# Side-chain preferences of a minibinder against MOB-like protein phocein

The binder covers a surface of *Pongo abelii* MOB-like protein phocein that is part helix and part loop. The helical part is rich in lysine and arginine, while the neighbouring loop presents aromatic and aliphatic side chains along with exposed backbone. Every structure and binding effect described here is predicted by computation, not measured.

Target sequence: MVMAEGTAVLRRNRPGTKAQDFYNWPDESFDEMDSTLAVQQYIQQNIRADCSNIDKILEPPEGQDEGVWKYEHLRQFCLELNGLAVKLQSECHPDTCTQMTATEQWIFLCAAHKTPKECPAIDYTRHTLDGAACLLNSNKYFPSRVSIKESSVAKLGSVCRRIYRIFSHAYFHHRQIFDEYENETFLCHRFTKFVMKYNLMSKDNLIVPILEEEVQNSVSGESEA

Starting binder, 84 residues: SEELLEHMSPSLARKILREVLVYFRNNPEVVEIVYDTLDSLRKGNLEDAKDFLVDLINEARNNGYREYLLVIHMYLIKVEEAQQ

At the start, binder helix 4 supplies most of the interface. Its D48 and D51 form salt bridges with target K155, and its D55 with target R162, while its V54 and N58 lie against the target loop. From binder helix 3, E29 and I33 meet target R161. Each round mutates the running best, initially this design.

## Round 1: K50->Q

With K50->Q, computed binding goes up slightly. The lysine, on binder helix 4, only grazes target K114, whereas glutamine hydrogen-bonds to that residue's backbone. Removing a positive charge beside a target lysine may also help. The mutation is carried forward.

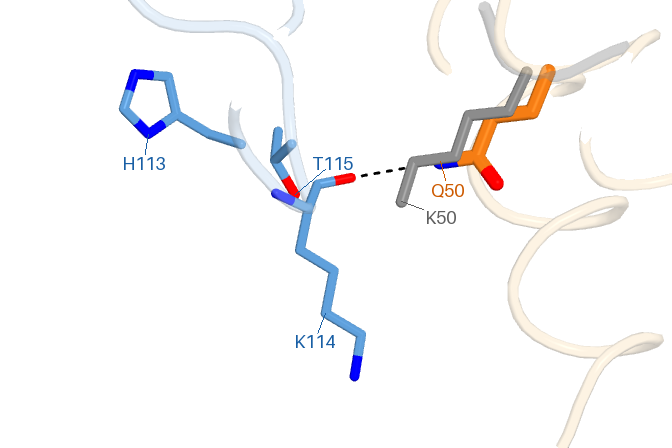
K50->Q beside target H113, K114 and T115, with the old side chain gray, the new one orange and target residues blue. Throughout, dashed lines are the polar contacts of just the one model drawn; some don't hold up in repeat predictions, and the text doesn't count them.

## Round 2: N63->Y

N63->Y leaves computed binding about level. The asparagine, on binder helix 5, has no persistent target contact, and tyrosine merely brushes target W106 and N205. Contacts gained elsewhere, including a salt bridge from binder E59 to target R165, bring no net benefit, so the running best stands.

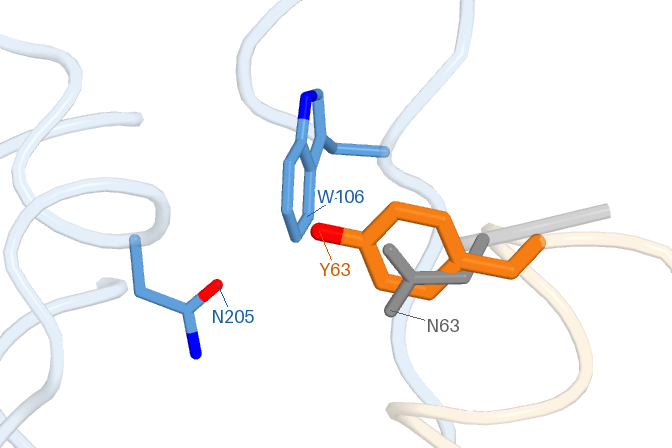
N63->Y with target W106 and N205.

## Round 3: D36->E

The D36->E variant is a poorer predicted binder. Both acids rest against target A154 from helix 3, but other contacts rearrange: binder D48 stops packing against target Y141, and binder N62 against target W106. The longer side chain may subtly disturb the fit, and it is not kept.

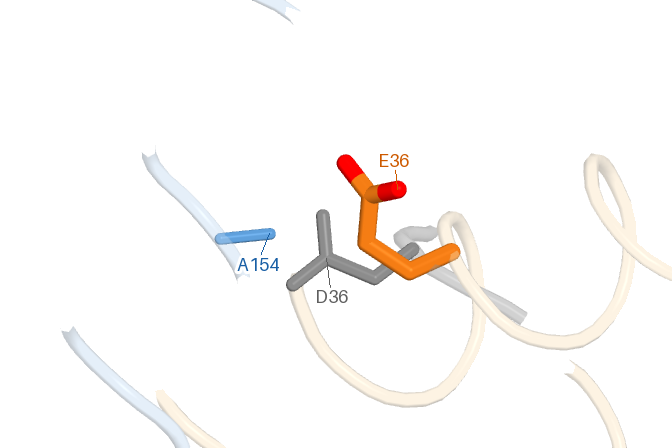
D36->E with target A154.

## Round 4: D36->N/R61->E

Computed binding goes up sharply with D36->N/R61->E. Binder N36 makes lighter contact with target A154 than the aspartate does. In the binder loop after helix 4, R61 lies against target L109 and pairs with target E118; glutamate instead settles against target W106. Binder E59 also gains contact with target R161.

Exchanging a base for an acid plausibly suits this largely positive site, but neither mutation is tested alone, so the credit cannot be divided. Both join the running best.

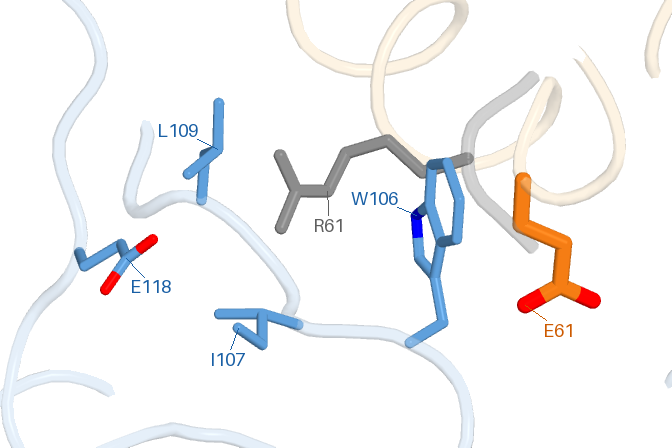
R61->E with target W106, I107, L109 and E118.

## Round 5: E61->K/M74->A

E61->K/M74->A gives a far poorer predicted binder. Lysine trades the packing against target W106 for a salt bridge to target E118 and a hydrogen bond to the target I107 backbone. Position 74, on binder helix 5, has no lasting target contact in either form, though alanine could weaken the binder's internal packing. Either mutation may be responsible, and both are dropped.

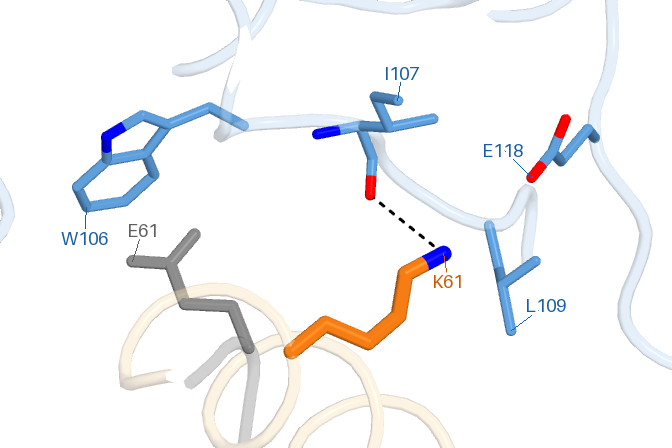
E61->K with target W106, I107, L109 and E118.

## Round 6: F24->H/E61->H

Under F24->H/E61->H, computed binding goes down steeply. Binder H61 lies against target I107 in place of W106, and binder N58 loses its packing against target L109. Neither residue at position 24, on helix 2, engages the target, so any cost there probably comes through the binder's fold. The effects cannot be separated, and neither mutation is kept.

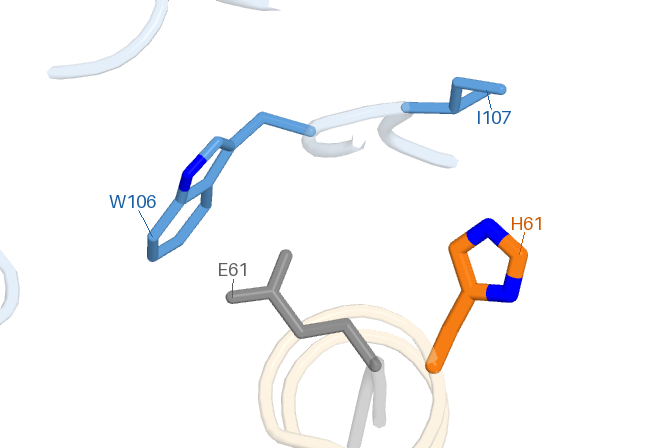
E61->H with target W106 and I107.

## Round 7: N27->D

N27->D probably makes a poorer predicted binder. This binder loop position holds no stable target contact before or after. Nearby, binder E29 loses contact with target M201 and S202, while binder E61 comes close to the like-charged target E104. Any penalty appears indirect, and N27 stays.

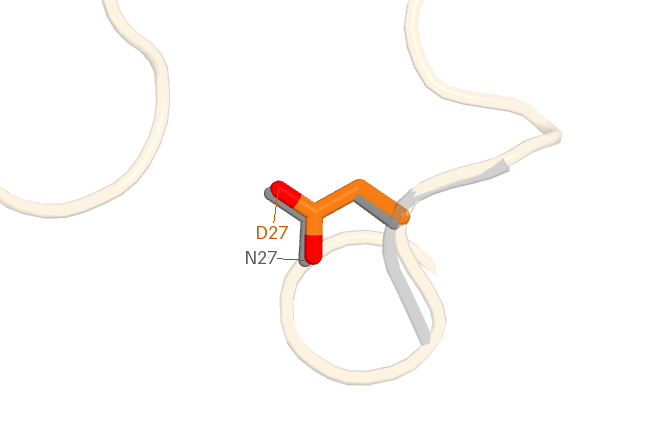
N27->D, with no target residue near enough to draw.

## Round 8: I33->W

Computed binding goes down with I33->W. Like isoleucine, tryptophan leans on target R161 from helix 3, and it adds a hydrogen bond to target S158. However, binder E29 loses packing against target M201 and S202, as does binder V54 against target P116. The bulky ring may cost more in overall fit than it gains locally, and I33 is retained.

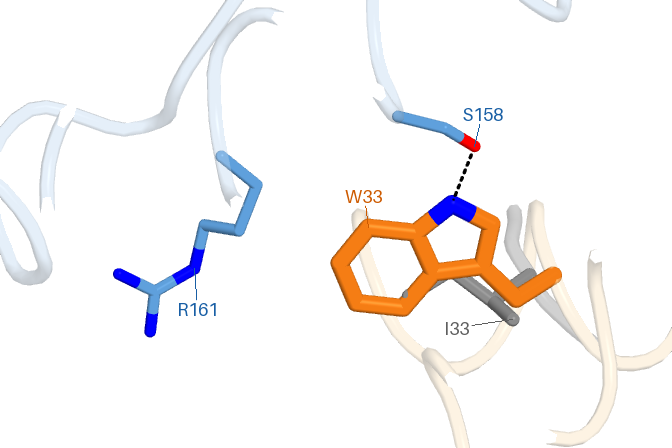
I33->W with target S158 and R161.

## Round 9: R66->M

The R66->M variant is a much poorer predicted binder. From helix 5, arginine lies against target W106 and L109 and hydrogen-bonds to the target I107 backbone. Methionine sustains none of this, suggesting that a long nonpolar chain cannot replace one that also donates hydrogen bonds. R66 remains.

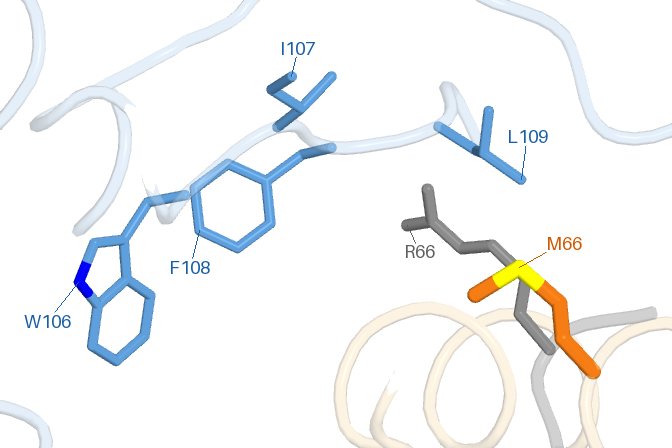
R66->M with target W106, I107, F108 and L109.

## Round 10: I33->Y/E61->V

With I33->Y/E61->V, computed binding goes down heavily. Tyrosine preserves the contact with target R161, but valine gives up target W106 and only skims target I107. The binder shifts on the surface, and its E47 loses a salt bridge to target K140. Either mutation could drive this movement, and the pair is discarded.

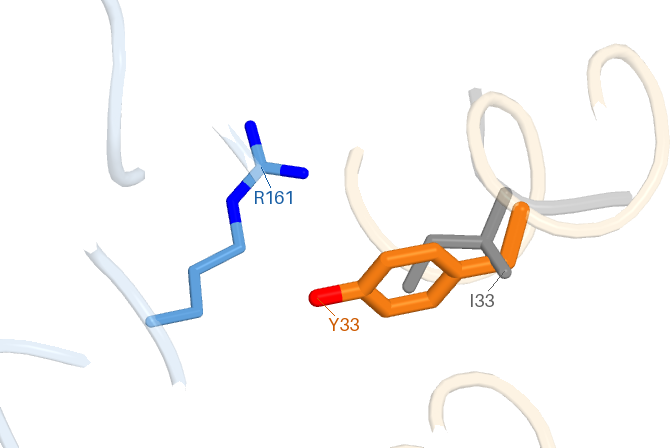
I33->Y with target R161.

## Round 11: E32->Y/I33->Q

E32->Y/I33->Q yields a far poorer predicted binder. In the running best, binder E32 lightly touches target R161 and binder I33 packs against it. The variant cannot be placed reliably on the target, so its contacts offer no explanation. Both mutations are set aside.

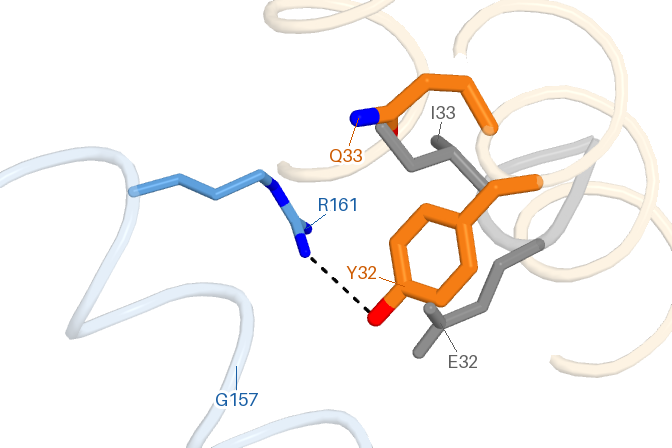
E32->Y/I33->Q with target G157 and R161.

## Round 12: M74->F

M74->F sends computed binding far down. Neither side chain holds on to the target, yet binder E59 loses target R161 and R165, and binder E61 moves from target W106 to L109. A rigid ring may alter how helix 5 packs within the binder and so displace interface residues. Methionine is kept.

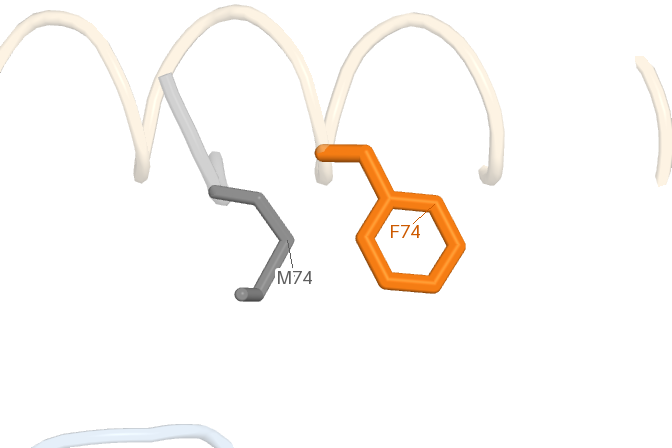
M74->F, with the old binder laid onto the new pose and no target residue near enough to draw.

## Round 13: R66->F

R66->F makes a much poorer predicted binder. No trustworthy bound arrangement emerges to compare with arginine's contacts at target W106, I107 and L109. Phenylalanine's side chain, like methionine's, cannot donate a hydrogen bond to the target backbone, which may explain both results. The running best is unchanged.

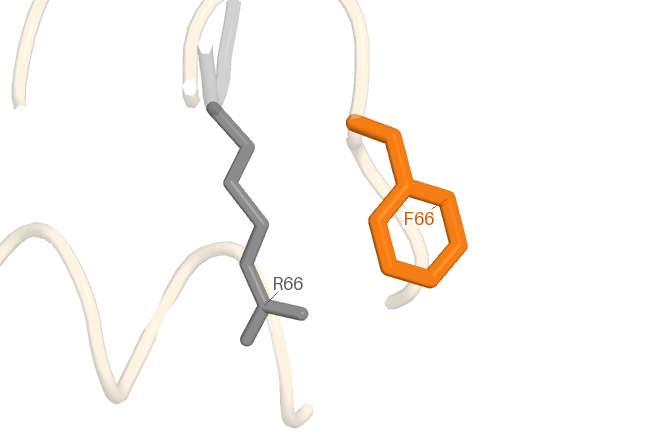
R66->F with target W106, I107, F108 and L109, the old binder laid onto the new pose.

## Round 14: N63->Y

N63->Y, now applied to a design carrying N36 and E61, gives a better predicted binder. Where asparagine just reaches target W106, tyrosine packs against it and hydrogen-bonds to the backbone of target Q105 and I107, although binder N58 loses packing against target L109.

An aromatic ring with a hydroxyl suits a loop offering both tryptophan and open backbone. The contrast with round 2 suggests that the round 4 mutations allow it to seat there. Y63 is carried forward.

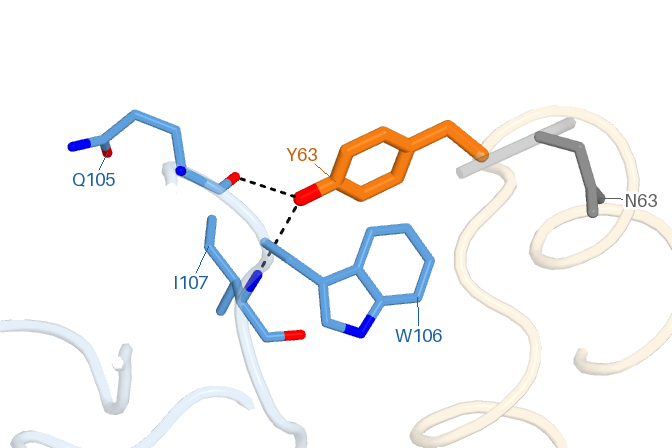
N63->Y with target Q105, W106 and I107, the old binder laid onto the new pose.

## Round 15: E61->K/R66->Q

Computed binding is essentially unchanged by E61->K/R66->Q. Lysine keeps the contact with target W106 and adds target F108. Glutamine also retains target W106, but lacks arginine's contacts with target I107 and L109, and binder Y63 loses its bond to target Q105.

Binder E61 and R66 are thus replaceable together in this setting, perhaps because Y63 now helps hold the target loop. The running best is retained.

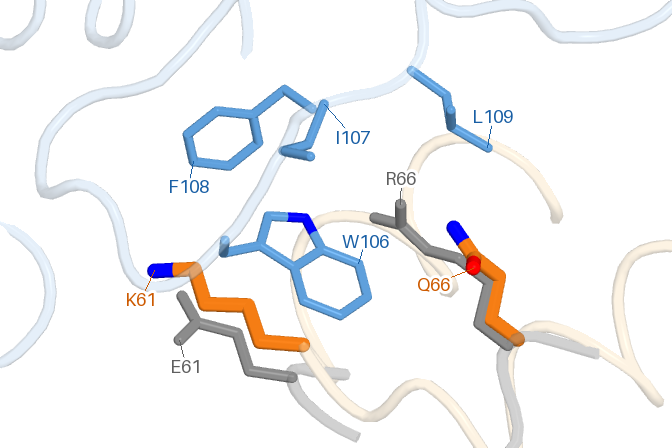
E61->K/R66->Q with target W106, I107, F108 and L109.

## The resulting design: K50->Q/D36->N/R61->E/N63->Y

The best design overall is that of round 14, a far better predicted binder than the start, with a confidently modelled interface.

Final sequence: SEELLEHMSPSLARKILREVLVYFRNNPEVVEIVYNTLDSLRKGNLEDAQDFLVDLINEAENYGYREYLLVIHMYLIKVEEAQQ

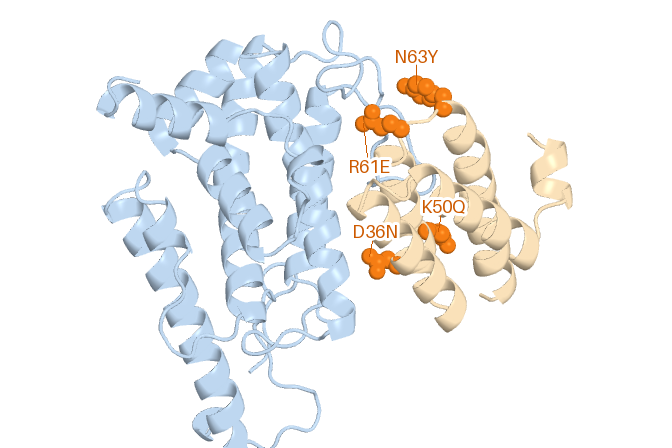
The final complex, with the target pale blue, the binder pale orange and side chains that differ from the start as orange spheres.

## What the target wants from a binder

The predictions favor an acidic helix 4, with binder E47, D48, D51, D55 and E59 facing target K140, K155, R161, R162 and R165. Binder E29 hydrogen-bonds to target S202 and N205, while binder V54, N58 and L70 cover the target loop around L109 and P116. These roles rest on modelled contacts alone, since none of these positions is mutated.

Around target W106, the favored side chains combine packing with hydrogen bonds to backbone: tyrosine at binder position 63 and arginine at 66, accompanied by glutamate at 61. With Y63 present, the binder pair K61 and Q66 does about as well. Elsewhere in the binder, glutamine is slightly preferred to lysine at 50, isoleucine is favored at 33, and asparagine at 36 is supported only together with E61.

The predictions disfavor hydrophobic replacements at binder position 66, tryptophan at 33, glutamate at 36 and probably aspartate at 27. They also favor leaving binder M74 intact and, less certainly, F24, since a side chain need not touch the target to affect computed binding.